# Redesigning a three-helix minibinder against the DUF6985 domain-containing protein of *Ktedonobacter racemifer*

The target is a DUF6985 domain-containing protein from *Ktedonobacter racemifer*.

Target sequence: MNDSNQGLGSLQQHLDIPEWVFSDEEWVCSDEVSVNFFGGKPLRFVITDPLPNPNLVQQIERALQNFFQLDTHYRDSLSDLVYESYEKTLDAVDMDPLELSTKEDIWKYVYPTEVYISQRDRRDEAIYVQVACECEWEVEHGLQLVFKDGARITRVSQQDGHLTTADAYDIPDSEDPLLSAI

Starting binder, 66 residues: RVTKEELEEALEELKRMAREGAPPEAIRRMIEEIKEMMKQIPWAKYPHFFIKAMKVIQLIERALEQ

Predicted structure:
């Protein structure tokens, strides 16, 4: 009897993978909600983790409360980061420059589409709010803006699914310029 | 090049490999193949799909490290 259980274990490698990964179930999606960061533009929010965990629910609620406090003044304070992402693309693909009177004008070329709420899968395991955007300078991959705990910017890049530069380049959090400044 | 449908098929294969307990090296190779495929498809048109795909990959990678 016990040998058959051990035999099953040896025939299948045991991987601690959440069952929802194998499910066709859709993520929890909100109605469109006004987002002050984008001047009241309504956006849909998508929670990418299952919600039976009450501790996770509380962390998500706090991250959302923080994110909804961000406004266009805070957005404009991030213009240098978005402009830097634009400049990297401009240099790489030899495109015509966008018409900009100030760096804050870069936001005219950014079009948010959806907001994703995710727990980082390791390290701090905090909740991150990730805004997916289309933008004029990177048509195929767009732009992502990622906020730890919904409050502090941790990544501005083309969309690549990484919540932090530390994850994207597999470097320590202490070497991530945005994450380490928190 | 690579189509979204081909990527979807590769993701389903990865899920099957993980569920059936394929050797970790085989799973890692499939993950790298999928990551290369993802670079060839426009994320801006399918952000919901790509975020889900990355989450699946990350959770499987986490499991392999244990």

The structures and the binding outcomes described here were all computed; nobody has measured the affinity of any of these designs.

## Round 1: Met54Val

The change shortened a greasy side chain on the binder's helix 3. The variant was about as good a predicted binder as the starting design, which remained the current lead. Met54 had rested against the target's Gly161, and Val54 only grazed it. Nearby, the binder's Gln58 picked up a contact with target Asp121. The shorter side chain probably reached less far, but at little predicted cost.

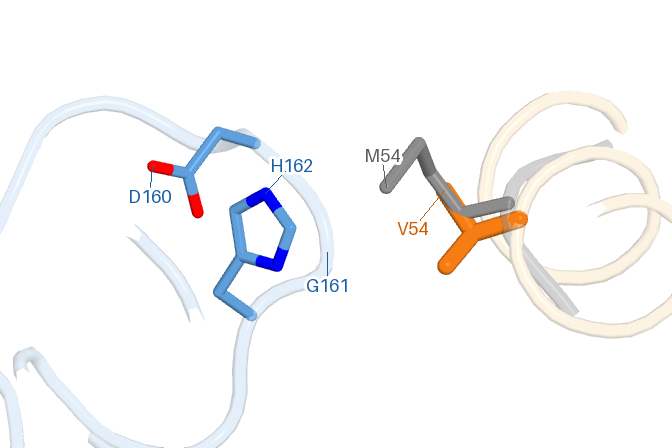
Close-up of Met54Val near target residues Asp160, Gly161 and His162, with the old side chain in gray, the new one orange and the target's residues blue. Only one of the repeated predictions is pictured each time, with dashes for its possible hydrogen bonds; the description keeps to bonds found in a majority of the models.

## Round 2: Lys35Arg

Here one positively charged residue replaced another on the binder's helix 2. Prediction could hardly separate the two designs, and the lead stayed as it was. Neither Lys35 nor Arg35 held a steady contact with the target, and the charge was the same, so a flat result is unsurprising. Elsewhere, binder Ile60 gained packing on target Val21, while binder Glu12 came close to target Asp24, a pairing of like charges.

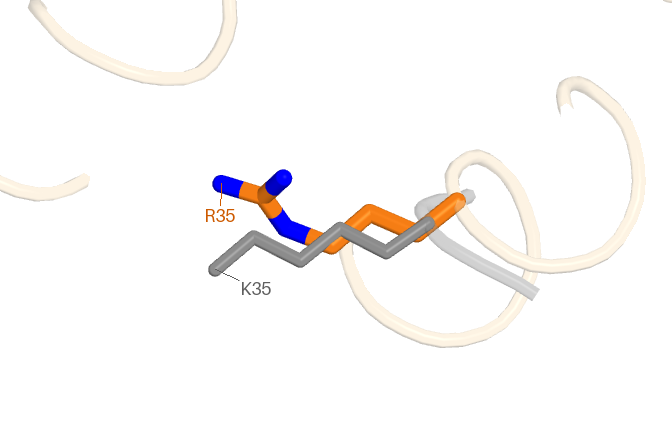
Close-up of Lys35Arg, where no target residue is close enough to be drawn.

## Round 3: Pro24Leu

This change put a larger, flexible greasy residue at the start of the binder's helix 2. It was again an equal of the current lead by prediction, and was not carried forward. Pro24 had no steady partner on the target. Leu24 made only light contact with target Gln12 and Leu15, probably too little to matter.

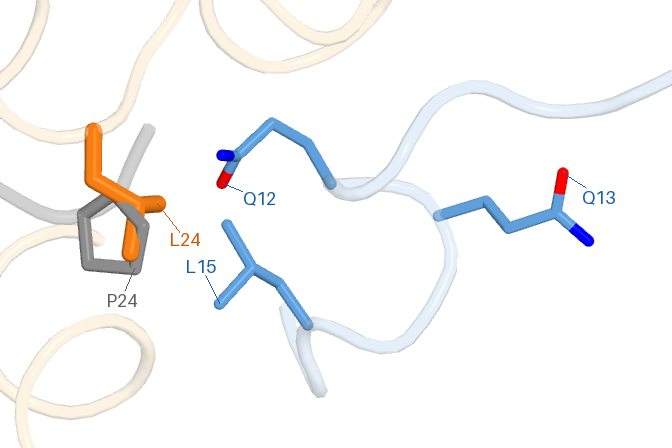
Close-up of Pro24Leu with target residues Gln12, Gln13 and Leu15.

## Round 4: His48Glu

At the start of the binder's helix 3, this change introduced a negative charge. The variant matched the lead in predicted binding, and the lead was kept. His48 had packed on target Trp27 and Val46, and its backbone hydrogen-bonded to Tyr116. Glu48 kept that backbone bond, packed on Trp27 and Tyr116, and formed a salt bridge with target Arg44. It also sat close to target Glu114, a like charge. The attraction and the repulsion may roughly have cancelled.

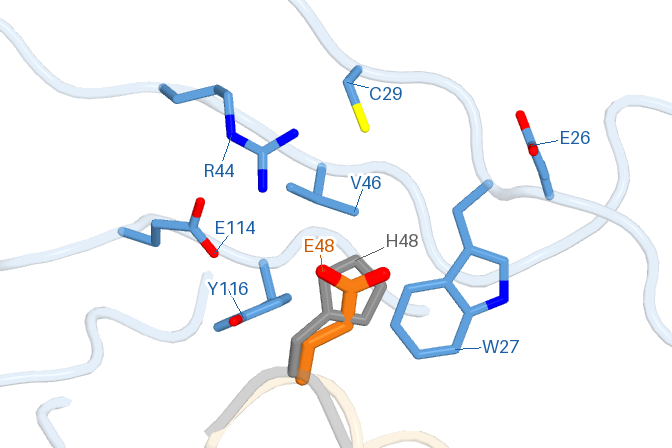
Close-up of His48Glu with target residues Glu26, Trp27, Cys29, Arg44, Val46, Glu114 and Tyr116.

## Round 5: Lys52Glu/Lys55Ala

Two lysines on the binder's helix 3 were replaced together, one by an acid and one by a small neutral residue. This was a far poorer predicted binder, and the lead stood. Lys52 had packed on target Trp27. Lys55 had packed on Trp20, paired with Asp49 in a salt bridge and hydrogen-bonded to the backbone of Gln119. The variant could not be placed on the target with any confidence, so there are no new contacts to compare. Losing positive charge beside an acidic residue probably hurt, but the pair cannot be split into separate shares.

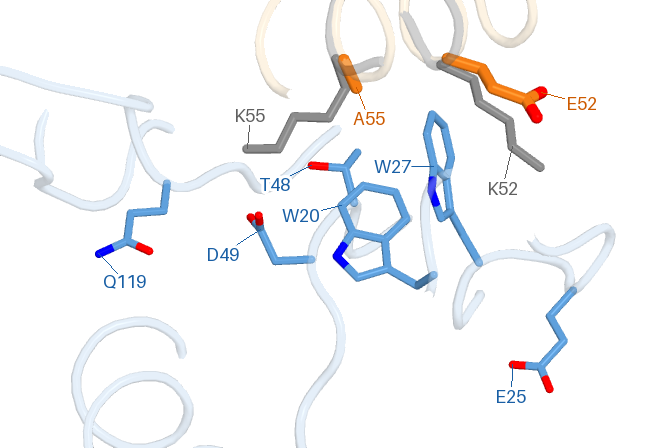
Close-up of Lys52Glu/Lys55Ala laid onto the earlier design's pose, with target residues Trp20, Glu25, Trp27, Thr48, Asp49 and Gln119.

## Round 6: Ile51Val

The change removed one carbon from a greasy side chain in the middle of the interface, on the binder's helix 3. It was a better predicted binder and became the current lead. Both Ile51 and Val51 packed on the target's Trp27 and Tyr116. The contacts therefore don't account for the gain; they show only that the smaller side chain still suited this aromatic surface.

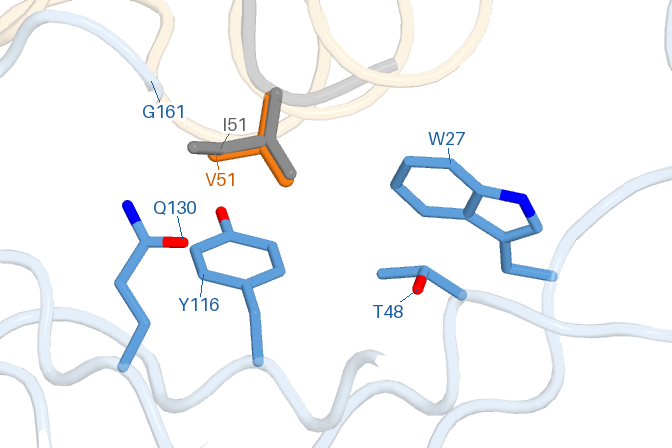
Close-up of Ile51Val with target residues Trp27, Thr48, Tyr116, Gln130 and Gly161.

## Round 7: Trp43Phe/His48Arg

One change trimmed an aromatic residue in the binder's loop before helix 3, and the other put a full positive charge near the start of that helix. Together they made a better predicted binder, and both were carried forward. Phe43 kept everything listed for Trp43: paired backbone hydrogen bonds with target Glu140, and packing on His141, Gln159, Asp160 and Gly161. His48 had hydrogen-bonded to target Glu114; Arg48 formed a salt bridge with it and still packed on Tyr116, though contacts with Trp27 and Val46 were gone. Opposite charges meeting at Glu114 may have helped, but the two changes were not tested apart.

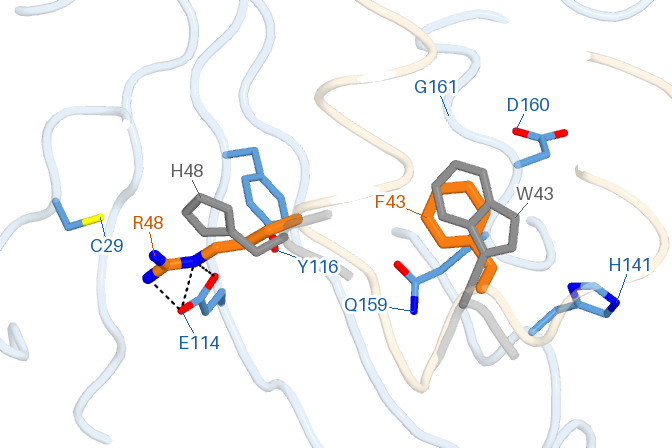
Close-up of Trp43Phe/His48Arg with target residues Cys29, Glu114, Tyr116, His141, Gln159, Asp160 and Gly161.

## Round 8: Pro42Val/Glu61Gln

The first change was in the binder's loop, the second far along helix 3. The pair was a poorer predicted binder, so the lead did not change. Val42 packed on target Glu140 just as Pro42 had, and Glu61 had only brushed Arg122 before Gln61 lost even that. The larger difference was next door, where binder Phe43 lost its packing on target Gln159, Asp160 and Gly161. Binder Phe50 took up contacts with the first two. A disturbed loop is a plausible cause, but neither change can be blamed alone.

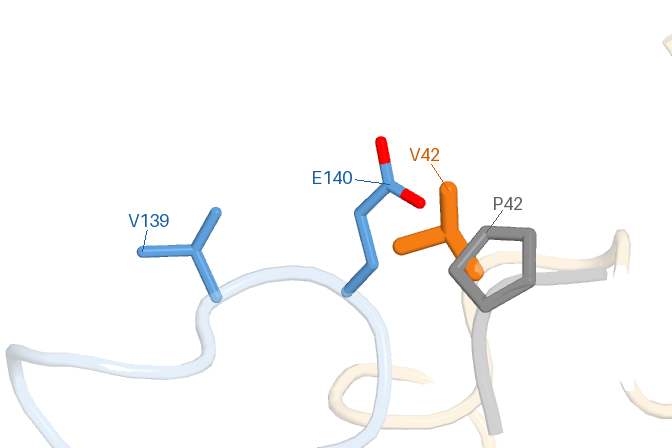
Close-up of Pro42Val with target residues Val139 and Glu140.

## Round 9: Ile41Val

This was a small trim in the binder's loop. It was a poorer predicted binder than the current lead, which was retained. Both Ile41 and Val41 touched target His141 only lightly, so the direct contact explains nothing. Other losses came with the change: binder Phe43 no longer packed on His141, and binder Lys55 lost its packing and salt bridge with target Asp121.

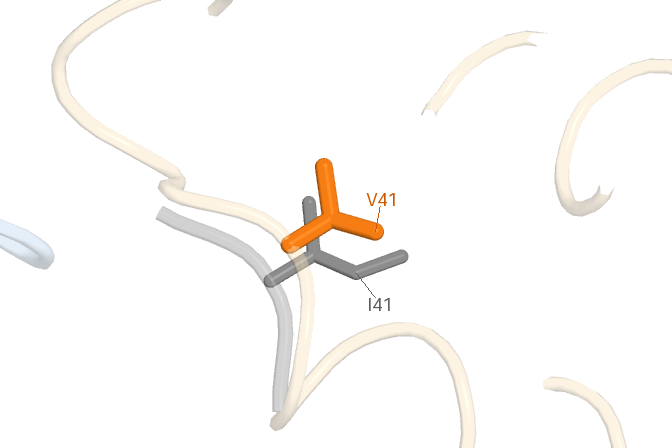
Close-up of Ile41Val, where no target residue is close enough to be drawn.

## Round 10: Ala63Met

A small residue near the end of the binder's helix 3 became a long one. The result was a poorer predicted binder, and it was set aside. Ala63 had packed on target Leu15 and Ile17, while Met63 held no steady contact. Binder Arg19 also lost its salt bridge with target Glu19. The added bulk was probably hard to fit in this spot.

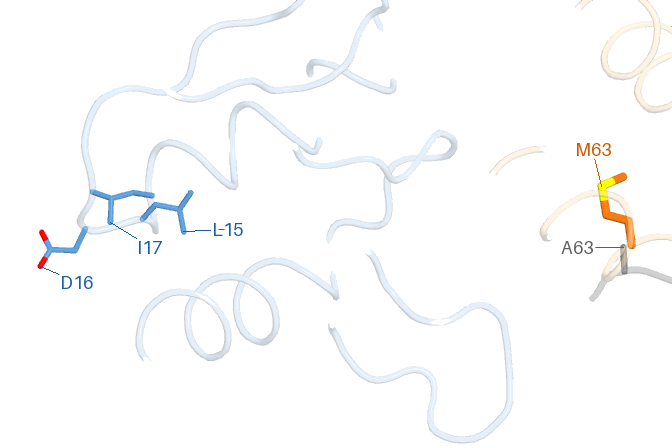
Close-up of Ala63Met with target residues Leu15, Asp16 and Ile17.

## Round 11: Leu59Lys

This change placed a charge where the binder's helix 3 had a greasy side chain. It too was a poorer predicted binder, and the lead held. Leu59 had packed on target Trp20, Val21 and Asp121; Lys59 only grazed Asp121. The whole pose shifted, and binder Arg19 lost its contacts with target Glu19 and Phe22. A charged side chain is likely a poor match for the greasy surface of Trp20 and Val21.

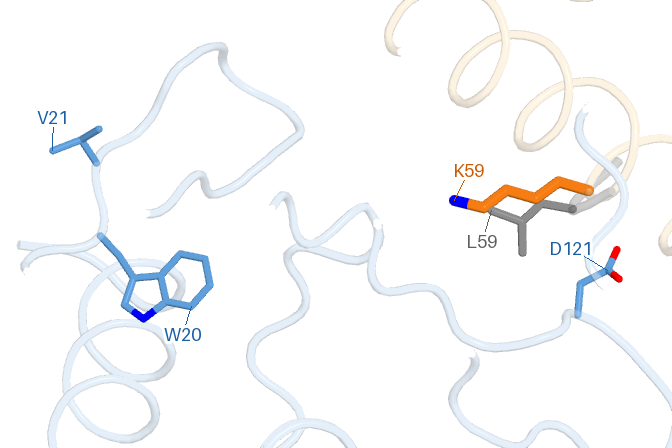
Close-up of Leu59Lys with target residues Trp20, Val21 and Asp121.

## Round 12: Pro47Trp

At the start of the binder's helix 3, a compact residue gave way to the largest one. The variant was a far poorer predicted binder, and the lead was unchanged. Pro47 had made light contact with target Tyr116 and Gln159. With Trp47, no trustworthy placement on the target emerged. Sheer size is the likeliest problem.

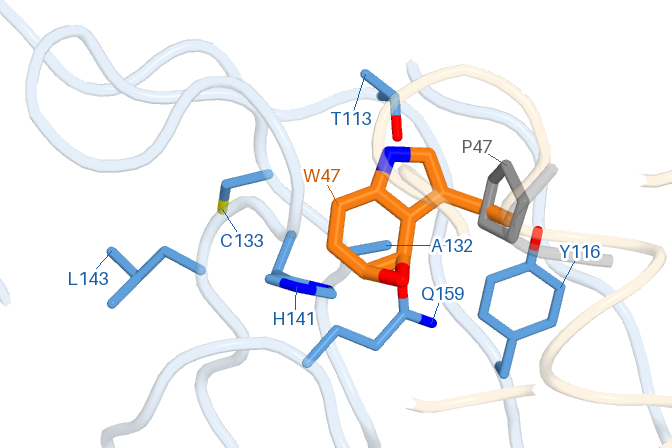
Close-up of Pro47Trp with target residues Thr113, Tyr116, Ala132, Cys133, His141, Leu143 and Gln159.

## Round 13: Arg19Phe/Leu59Trp

Two aromatic residues came in together, one on the binder's helix 1 and one on helix 3. The double variant was a poorer predicted binder and was not kept. Phe19 packed on target Gln12 and Phe22, but the salt bridge from Arg19 to Glu19 was gone. Trp59 kept all of Leu59's contacts and added Pro18. Meanwhile, binder Lys55 lost its salt bridge with target Asp121. Lost charge pairs may have outweighed the extra packing, though the two changes remain entangled.

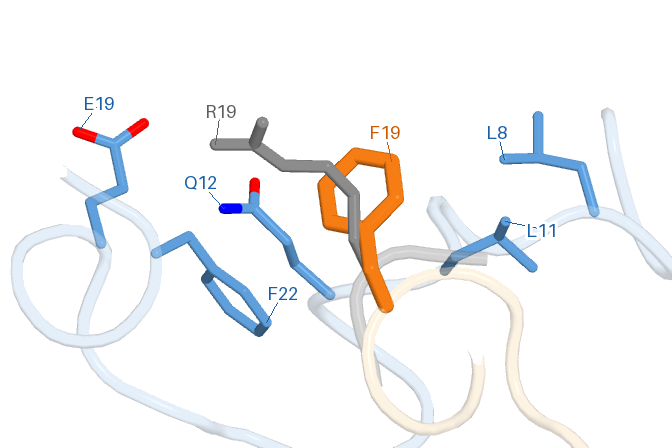
Close-up of Arg19Phe with target residues Leu8, Leu11, Gln12, Glu19 and Phe22.

## Round 14: Phe50Ala

A large aromatic side chain on the binder's helix 3 was cut back to a small one. This was a better predicted binder and became the current lead. Phe50 had held no steady contact, and Ala50 lightly touched target Gly161. The backbone of binder Ile41 gained a hydrogen bond to His141, and Gln58 gained one to the backbone of Asp121. Binder Phe43, however, lost packing on His141, Asp160 and Gly161. The contacts are mixed; perhaps a large greasy group without a steady partner was simply no asset.

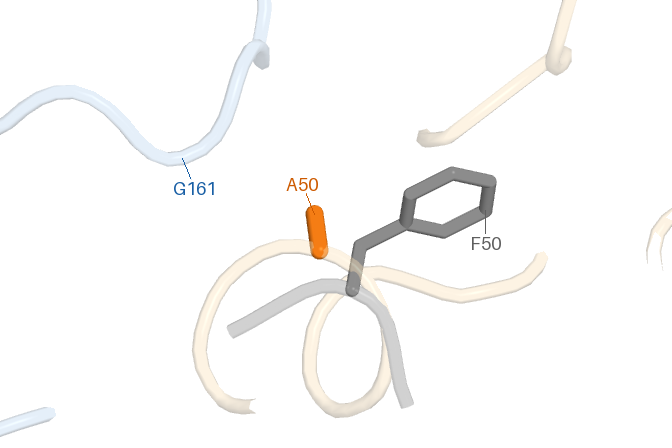
Close-up of Phe50Ala with target residue Gly161.

## Round 15: Lys52Asp/Lys55Tyr

The two helix 3 lysines of the binder were replaced again, this time by an acid and an aromatic residue. The pair gave a far poorer predicted binder, leaving the lead in place. Lys52 had packed on target Trp27, and Lys55 had packed on Trp20 and bridged to Asp121. The variant had no reliable pose. As in round 5, lost positive charge is the likely trouble, with the shares unresolved.

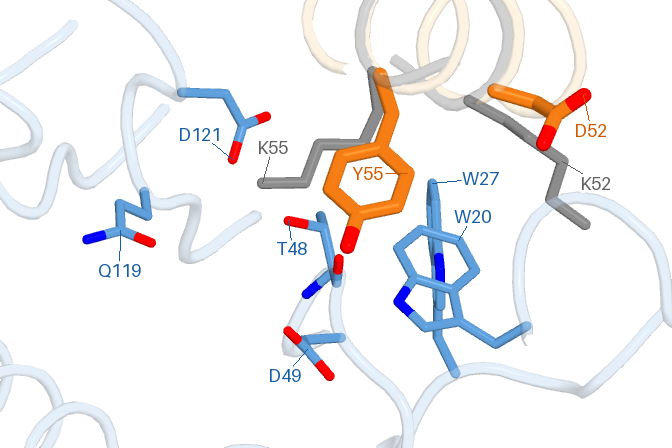
Close-up of Lys52Asp/Lys55Tyr laid onto the earlier design's pose, with target residues Trp20, Trp27, Thr48, Asp49, Gln119 and Asp121.

## Round 16: Ile60Met/Glu61Gln

These neighbours lie toward the end of the binder's helix 3. Together they made a better predicted binder, and both were carried forward. Ile60 had only brushed target Ile17, and Met60 had no steady contact. Gln61 still packed on target Arg122 but gave up Glu61's salt bridge. Elsewhere, binder Lys35 gained a hydrogen bond to the backbone of Asp167, Phe43 packed on Asp160 and Val51 on Thr48, while the backbone bond from Arg48 to Tyr116 disappeared. The contacts give no clear reason for the gain.

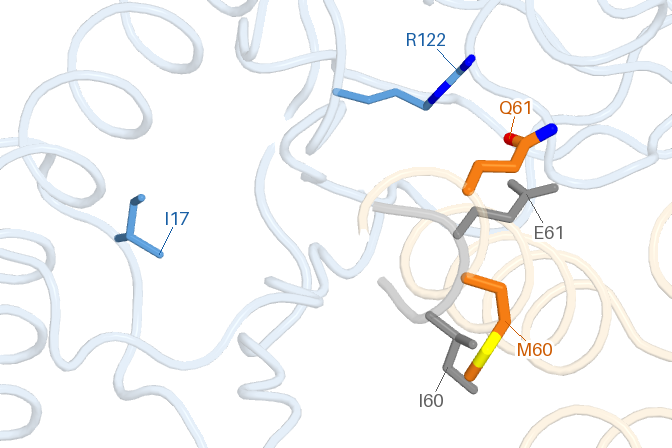
Close-up of Ile60Met/Glu61Gln with target residues Ile17 and Arg122.

## Round 17: Ile41Val

The loop change from round 9 was made again, now on the newer lead. This time it was an equally good predicted binder, and Ile41 was kept. Either residue's backbone hydrogen-bonded to target His141, an interaction that need not depend on the side chain. The different result suggests that the effect of this trim depends on the rest of the design.

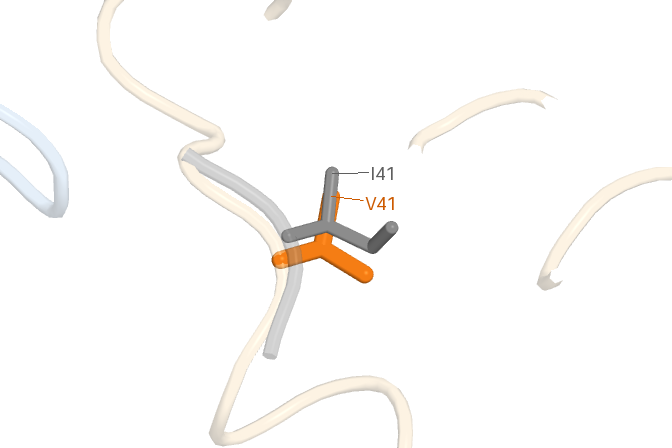
Close-up of Ile41Val in the later design, where no target residue is close enough to be drawn.

## The final design

The best design was the lead from round 16, a far better predicted binder than the starting one. It carries Trp43Phe, His48Arg, Phe50Ala, Ile51Val, Ile60Met and Glu61Gln.

Final binder sequence: RVTKEELEEALEELKRMAREGAPPEAIRRMIEEIKEMMKQIPFAKYPRFAVKAMKVIQLMQRALEQ

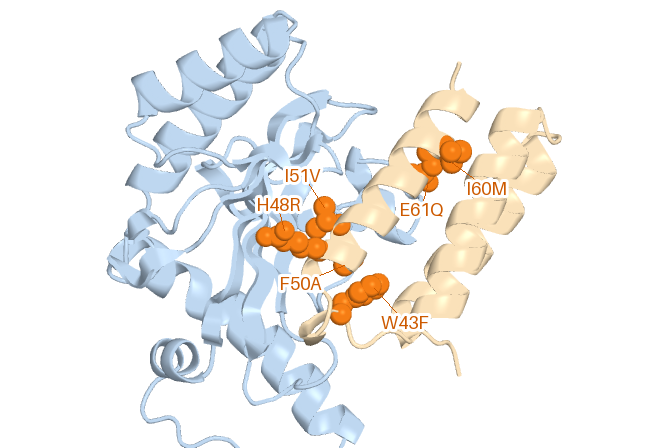
The whole final complex, with the target in pale blue, the binder in pale orange and the side chains that differ from the start as orange spheres.

## What this target wants from a binder

The predictions favor a binder that lays its third helix and the loop before it across the target. In the loop, residues 43 and 44 pair backbone to backbone with target Glu140, and an aromatic residue at 43 packs on Gln159 and Asp160. Phe served there, though it was tested only alongside His48Arg.

At the start of helix 3, position 48 faces target Glu114. Arg fits that charge and was part of a better design, whereas Glu brought no gain. Position 51 favors a compact greasy residue, Val over Ile, against Trp27 and Tyr116. Position 47 should stay compact, since Trp was predicted to be very damaging, and Ala was favored over Phe at 50.

Lysines at 52 and 55 look worth keeping. In the final model, Lys52 packs on Trp27 and Lys55 bridges to Asp49. Both double replacements were far poorer, though neither shows which lysine matters more. Farther along, Arg62 and Glu65 form salt bridges with target Asp121 and Arg122, but neither was varied.

Position 59 favors Leu over Lys; Trp fell short only in company with Arg19Phe, so its own effect is unknown. Ala suits 63 better than Met. Gln at 61 appeared in one poorer pair and one better pair, so it earns no verdict alone. The main things to avoid are bulk at 47 and 63, charge at 59, and the loss of both helix 3 lysines.